# Substitutions in a nanobody designed against Imm1

The target is the immunity protein Imm1 from Paraburkholderia, or possibly one domain of it. The site is mostly helical, with some loop residues, and mixes polar and hydrophobic side chains.

Target sequence: MHIPDTSLSPVREREQAEAVAQDERQYARAFAQGQQAALTLLHPHEARAIAGISTQYIIDDDWYPVPAYGWGLDLYMAAHGLDDPCDASRDDIESFAEKLLGTAYPDAVAVCGFIGGVADVVDRL

Starting nanobody (VHH, 118 residues): QVQLVESGGGLVQAGGSLRLSCVVSGSFSIFLGMGWYRQAPGKQRELVAAINDIGRTNYVDSVKGRFTISKDNAKKTVYLQMNSLKPEDTADYFCNLKTVGRLAEDVWGQGTQVTVSS

In silico complex, binder last:
């Protein structure tokens, strides 16, 4: 029995499912990295600051824009207590992201996963 | 395309309780969070409660201790339990979903009316 599909073809449905699966795998990897970082790499105040990023996005009701240096800028600014992006150098942002996520240019999924992993540990402490 | 459907609103006397539901349908990438907002006549929409991907919650001060947001991932549903309702809680209640990834969206429901009589 077929339900009429007026919005998506079977090919489109498979493509969307694969895209979701790819994002889920990336999120899970980054989540584990965030948990590890909160336990081994970040000072407690840095971890709390990074965990707070996720809460702010939900409350502020803003779309989450992709920063100029990928999503690593938000992590760096939170960890170092910076309010002005001009106070951060590209090299420092990229090195920080490389240390935490294994890439100088994490995308939004990786950063969200990382923040979630950090927050998971912070909430248990 | 993602759609949100709110339900559970209605008329209730002050001091009463209601449970709002928001059911998510469609495909979306990574769940970032969901929130409940409300809008009373002639007023701006305001955040009431939010829950993120790891279950962390936040509330506006006026509902703390009275309202509880929760989610059921298997049913793709977010709930707002509203206790000790006051006439000032009267509003149209909307749920909002934010996601990231290839199918990233910021989606709103059509709303469900809550009316609290004194």
């Amino acid at each position: 029995m077929h339900i009429p599909d007026t919005s998506l073809s079977p090919v489109r449905e498979r493509e969307q499912a694969e895209a979701v699966a790819q994002d889920e795998r990336q999120y899970a990897r980054a989540f584990a990295q965030g948990q590890q970082a909160a336990l081994t790499l970040l000072h407690p105040h840095e971890a709390r600051a990074i965990a707070g990023i996720s809460t702010q996005y939900i409350i502020d009701d803003d779309w989450y824009p992709v920063p100029a240096y990928g999503w690593g800028l938000d992590l760096y600014m939170a960890a170092h207590g910076l309010d002005d992006p001009c106070d951060a150098s590209r090299d420092d942002i990229e090195s920080f992201a490389e240390k935490l996520l294994g890439t100088a240019y994490p995308d939004a999924v990786a950063v969200c996963g990382f923040i979630g992993g950090v927050a998971d540990v912070v909430d248990r402490l | 395309q993602v759609q949100l459907v709110e339900s559970g609103g209605g008329l209730v006397q002050a001091g009463g309780s209601l449970r709002l539901s928001c059911v998510v349908s469609g495909s979306f990438s990574i769940f970032l969070g969901m929130g409940w907002y409300r809008q009373a006549p002639g007023k701006q929409r305001e955040l009431v409660a939010a829950i993120n991907d790891i279950g962390r919650t936040n509330y506006v001060d006026s509902v703390k201790g009275r309202f509880t947001i929760s989610k059921d991932n298997a049913k793709k549903t977010v709930y707002l339990q509203m206790n000790s309702l006051k006439p000032e809680d009267t509003a149209d209640y909307f749920c909002n979903l934010k996601t990231v990834g290839r199918l990233a969206e910021d989606v709103w429901g059509q709303g469900t009316q809550v009316t609290v009589s004194s």

Numbering runs sequentially along each chain and follows no antibody scheme. All structures and binding outcomes here are computed, and none comes from an assay. Each mutant is built on, and compared with, the best design so far.

## 1. L32F/R56K

The nanobody's Leu32 (CDR1) grazes target Ile58 and Cys112. Its Arg56 (CDR2) lies against target Ala51, hydrogen-bonds to that backbone and forms a salt bridge with Asp123. This mutant is predicted to associate far less readily than the starting design. No reliable pose emerges, and either substitution could be responsible.

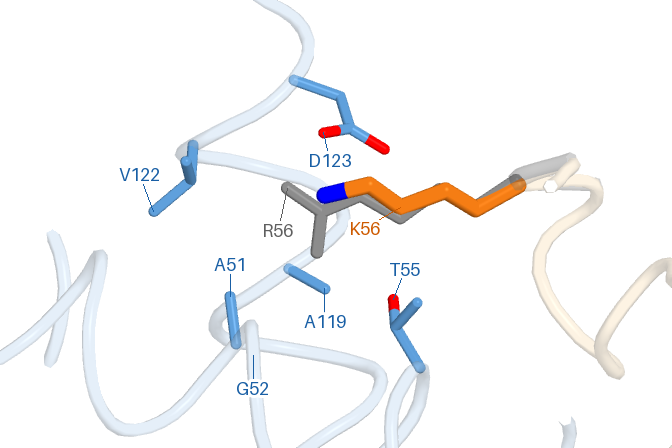
R56K laid onto the earlier pose near target Ala51 and Asp123, with the old side chain gray, the new one orange and target residues blue. Here and below, any dashes link polar atoms that lie close in one sampled model; the discussion ignores those that don't recur across predictions.

## 2. E105S

Glu105 (CDR3) only brushes target Trp63. E105S improves predicted binding and is carried forward. The serine makes no lasting contact, while the nanobody's Ser29 gains packing against target Asp23. Removing a negative charge may help against this acidic target, but the contacts do not establish that.

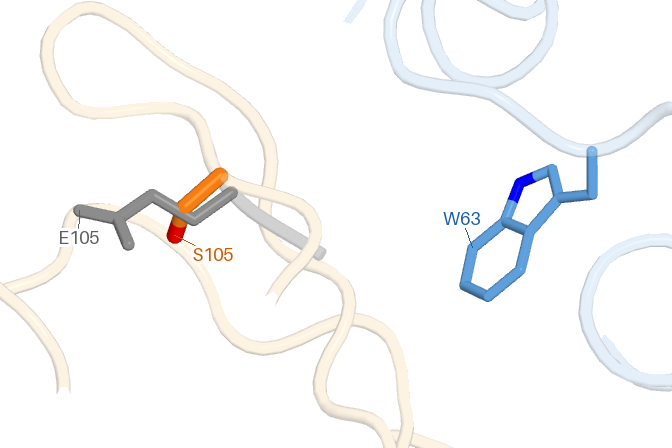
E105S beside target Trp63.

## 3. D53S/G101Q

Asp53 (CDR2) hydrogen-bonds to target Tyr27, and Gly101 (CDR3) skims target Asp23 and Val109. The way I see it, the pair is a large loss for predicted binding. The model finds no convincing pose. Glutamine may crowd the space around position 101, though the two effects cannot be separated here.

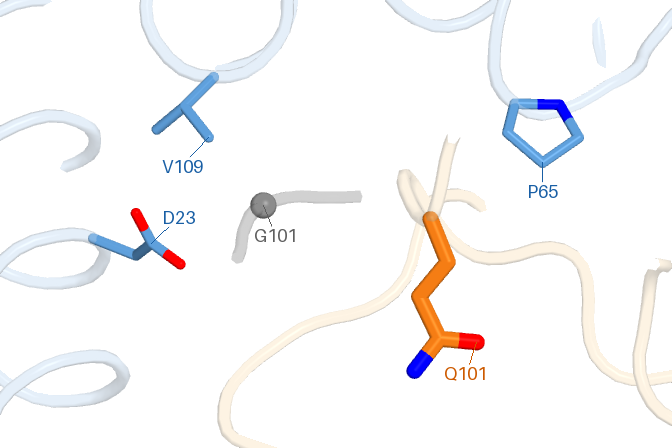
G101Q laid onto the earlier pose near target Asp23, Pro65 and Val109.

## 4. N58R

Asn58 (CDR2) rests against target Ile59. The N58R mutant is predicted to associate less readily than the best design so far. Arginine keeps that packing, so the contacts do not explain the drop.

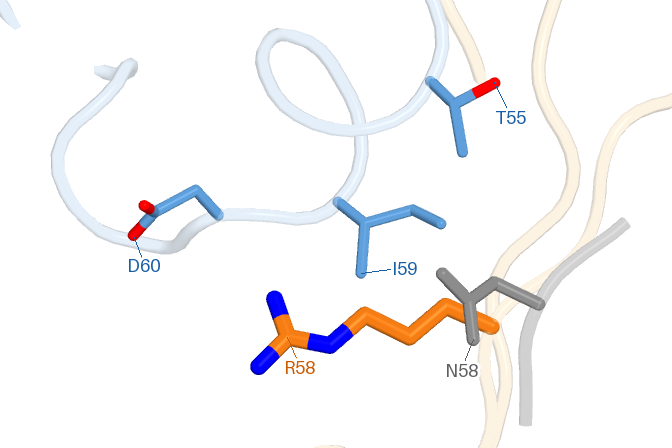
N58R with target Thr55, Ile59 and Asp60.

## 5. I51Y

Ile51 (CDR2) makes marginal contact with target Ile58. I51Y sharply weakens predicted binding. Tyrosine finds no steady partner and the pose shifts: the nanobody's Leu32 picks up target Thr55, and its Lys98 trades target Trp63 for Gln56. Position 51 usually points into a nanobody's core, so the larger ring may distort CDR2.

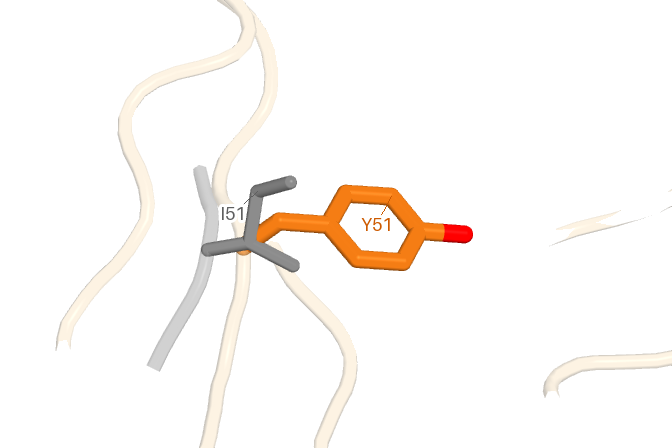
I51Y, with no target residue close enough to draw.

## 6. N58R/G101A

Asn58 sits against target Ile59, while Gly101 lightly touches target Asp23 and Val109. I read this pair as a large loss for modelled binding. There is no trustworthy pose. N58R alone costs less, which suggests that even a methyl group at 101 is unwelcome, at least in this combination.

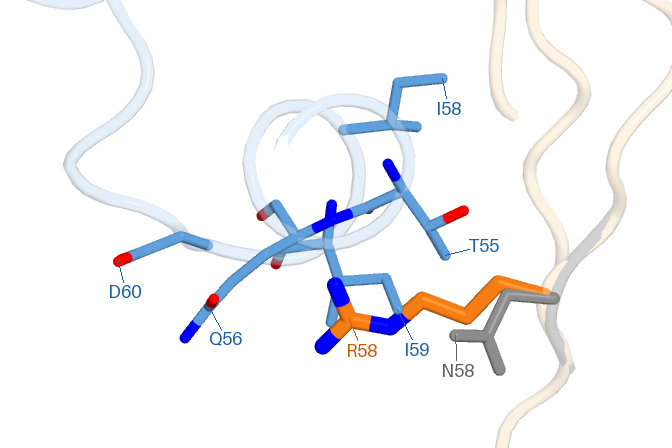
N58R laid onto the earlier pose near target Gln56, Ile59 and Asp60.

## 7. R56W

Arg56 holds target Ala51 by packing and a backbone hydrogen bond, and pairs with Asp123. The R56W mutant is predicted to associate about as readily as the best design so far, and is not kept. Tryptophan lies against target Ala51 and Ala119. Its broad ring plausibly makes up for the lost polar bonds by covering these small hydrophobic residues.

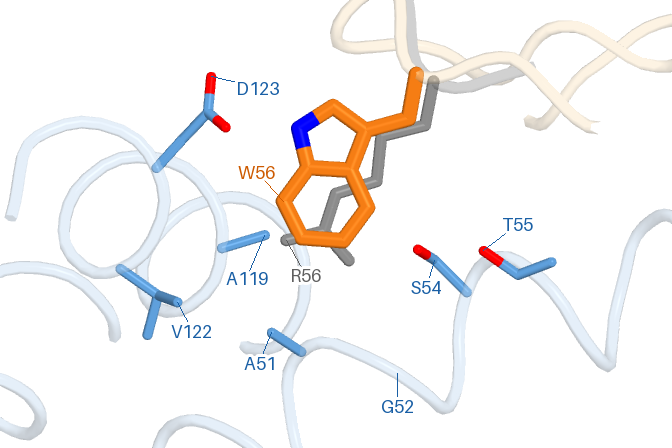
R56W among target Ala51, Ala119 and Asp123.

## 8. N52G

In the current design, Asn52 (CDR2) has only glancing contact with target Ser54, Thr55 and Ile58. N52G has essentially no effect on predicted binding and is set aside. Glycine still grazes Ile58, while the nanobody's Arg56 and Val100 gain packing on target Asp123 and Trp63, respectively. The asparagine seems to contribute little in this pose.

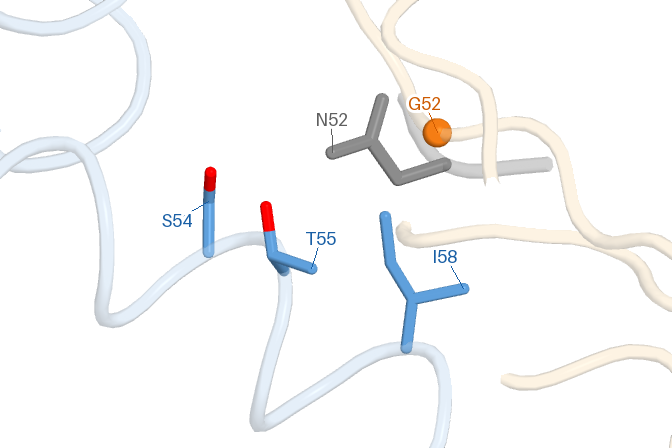
N52G near target Ser54, Thr55 and Ile58.

## 9. G101F

Gly101, lying just within reach of target Asp23 and Val109, now changes on its own. As I see it, G101F is a heavy loss for predicted binding. No credible pose remains. The ring may not fit, or CDR3 may need a backbone shape that glycine adopts most easily.

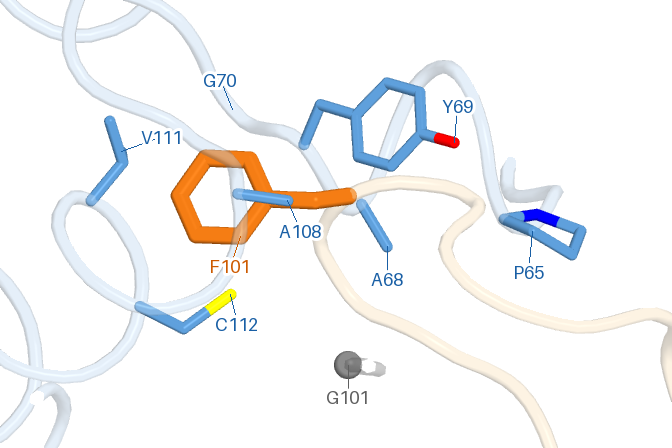
G101F laid onto the earlier pose near target Pro65, Tyr69, Ala108 and Cys112.

## 10. S29K

Ser29 (CDR1) hydrogen-bonds to target Asp23 and packs against it. The S29K mutant is predicted to associate far less readily than the best design so far. The model cannot place it with confidence. Lysine would complement the aspartate's charge, but it is probably too long to replace a close hydroxyl contact.

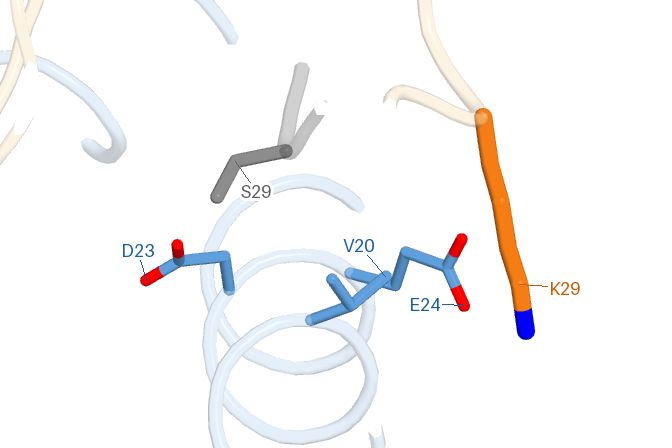
S29K laid onto the earlier pose near target Val20, Asp23 and Glu24.

## 11. G101D

Gly101 again starts from faint contact with target Asp23 and Val109. G101D greatly weakens computed binding, leaving no dependable pose. Repulsion from Asp23 could contribute, but mutants with uncharged residues here also fare badly. Limited room or a backbone preference for glycine fits all of them better.

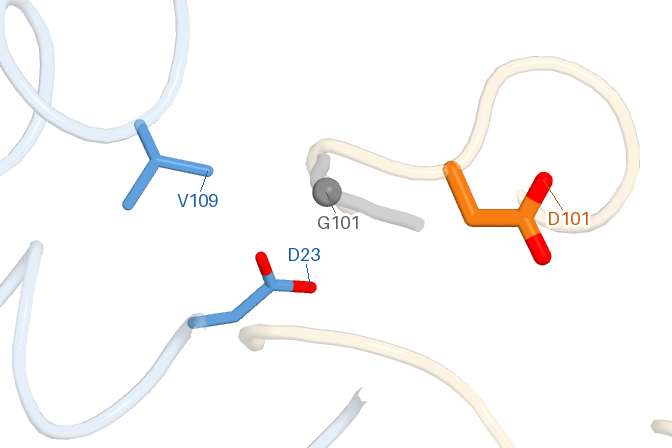
G101D laid onto the earlier pose beside target Asp23 and Val109.

## 12. I54P/D106S

Ile54 (CDR2) covers target Gly116 and Ala119, and Asp106 (CDR3) now only grazes target Trp63. To my eye, the pair is a major loss for predicted binding. No reliable pose is found. Proline could remove hydrophobic coverage and constrain the loop, but neither substitution is tested alone.

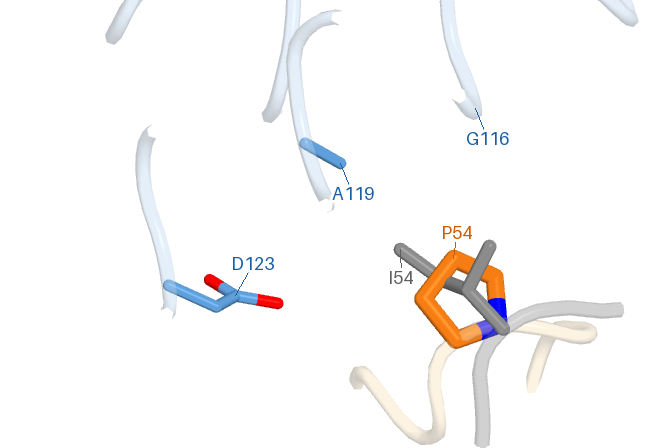
I54P near target Gly116, Ala119 and Asp123.

## 13. A50L/D53A

Ala50 (CDR2) nestles against target Ile58, and Asp53 hydrogen-bonds to target Tyr27. This mutant is expected to associate far less readily than the best design so far. The pose shifts, and neither new residue keeps a steady contact. Leucine may be too bulky, alanine may leave too little to touch the target, or both.

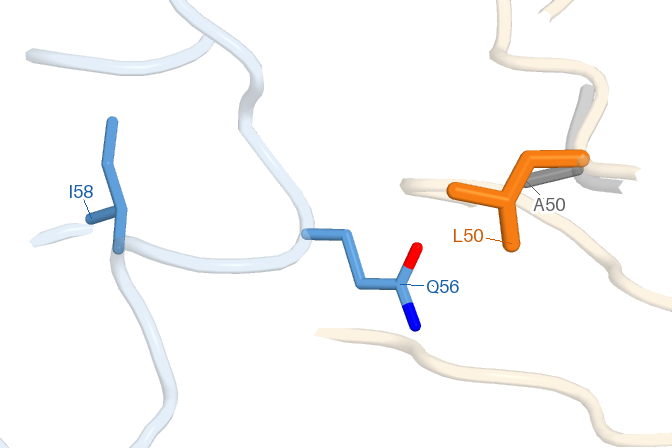
A50L near target Gln56 and Ile58.

## 14. D53F

Asp53, with its hydrogen bond to target Tyr27, is now replaced alone. D53F improves predicted binding and is carried forward. Phenylalanine packs against target Cys112 and Ile115, and covering that hydrophobic patch apparently outweighs the lost bond. Serine and alanine, tried here only in pairs, would offer little such coverage.

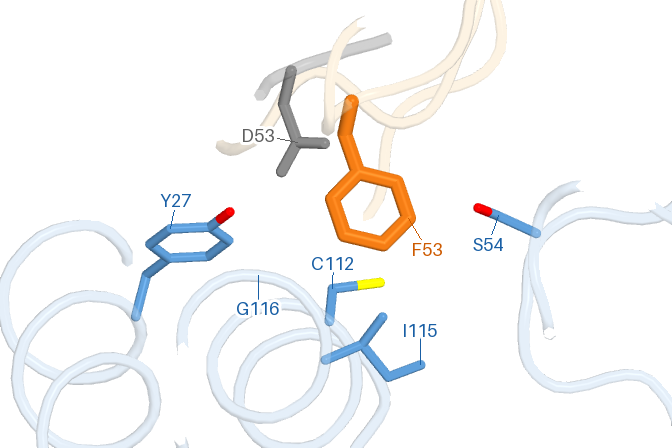
D53F among target Tyr27, Cys112 and Ile115.

## 15. G33T/G55D

Gly33 (CDR1) brushes target Trp63, while Gly55 (CDR2) has no persistent contact. The way I see it, the pair is a gain for predicted binding, and both substitutions are kept. Thr33 packs against target Ile58, whereas Asp55 finds no steady partner. The pose shifts, bringing the nanobody's Leu32 onto target Ile58 and Trp63, and its framework Leu47 onto Ile59. Better hydrophobic packing is the likely reason, though neither substitution can be credited alone.

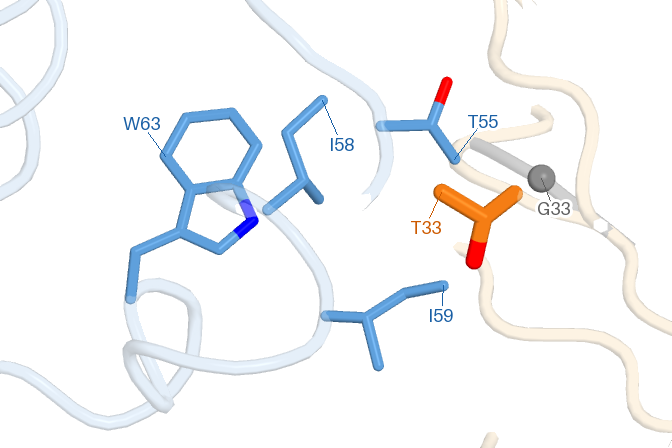
G33T with target Thr55, Ile58, Ile59 and Trp63.

## 16. N52R/N58Y

In the shifted pose, Asn52 hydrogen-bonds to target Thr55 and packs against Thr55 and Ile58. Asn58 both bonds to and rests on target Gln56. This mutant is predicted to associate far less readily than the best design so far. Arg52 hydrogen-bonds to the backbone of target Ile53 instead, and Tyr58 has no steady contact. The nanobody's Leu32 and Leu47 lose their packing, suggesting that the larger side chains disturb the wider fit.

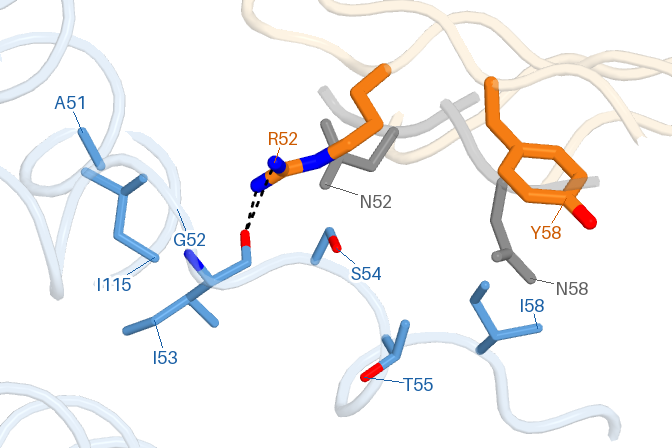
N52R/N58Y near target Ile53, Thr55 and Ile58.

## 17. N52L

Asn52 now changes alone, from the same hydrogen bond to target Thr55 and packing on Thr55 and Ile58. N52L weakens predicted binding. Leucine still touches Thr55 but cannot hydrogen-bond through its side chain. The nanobody's Ile54 also loses target Ala51 and Ile115, and its Arg56 loses a backbone hydrogen bond to Thr55. Asparagine probably helps seat CDR2 in this pose, whereas glycine was tolerated in the earlier one, where the contact was slight.

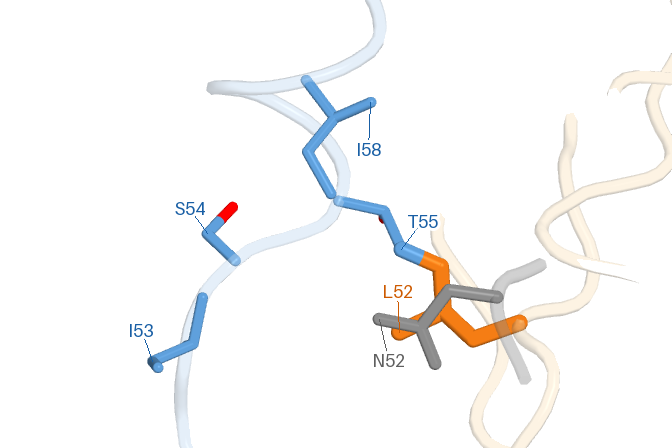
N52L near target Ser54, Thr55 and Ile58.

## What this target wants

The best design overall is mutant 15, carrying G33T/D53F/G55D/E105S. It is predicted to bind far better than the starting nanobody, with a confidently modelled interface.

Final sequence: QVQLVESGGGLVQAGGSLRLSCVVSGSFSIFLTMGWYRQAPGKQRELVAAINFIDRTNYVDSVKGRFTISKDNAKKTVYLQMNSLKPEDTADYFCNLKTVGRLASDVWGQGTQVTVSS

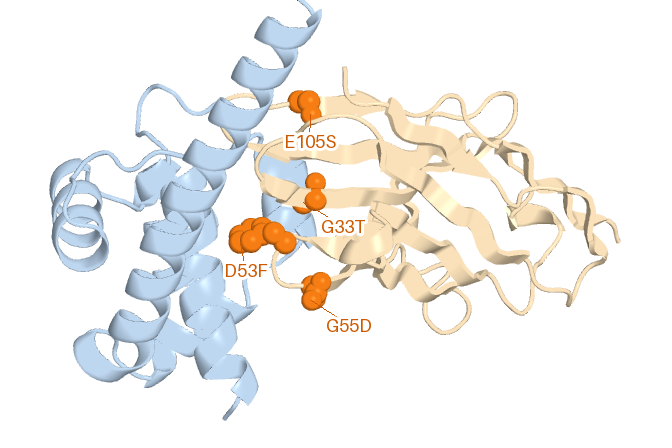
The final complex, with the target pale blue, the nanobody pale orange and side chains that differ from the start as orange spheres.

The predictions favor hydrophobic coverage of two patches. On one, the nanobody's Phe53 and Ile54 cover target Ala51, Cys112, Ile115 and Ala119, with an aromatic ring preferred to aspartate at 53. On the other, its Leu32, Thr33 and Leu47 cover target Ile58, Ile59 and Trp63.

Short polar side chains are favored alongside these patches: nanobody Ser29 bonds to target Asp23, Asn52 to Thr55, and Asn58 to Gln56. Nanobody Arg56 pairs with target Asp123, although tryptophan does about as well in an earlier design. The final model also has nanobody Ile30 against target Asp23, Glu24, Tyr27 and Val109, Val100 against Ala108 and Val109, and Arg102 bonded to Gln22 and Asp23, but none of these three positions is varied.

Finally, the predictions favor keeping glycine at nanobody position 101 and choosing serine over glutamate at 105. They argue against lysine at 29, tyrosine at 51, leucine at 52 and arginine at 58, so nearby acidic residues on the target are not reason enough to add a long, positive side chain.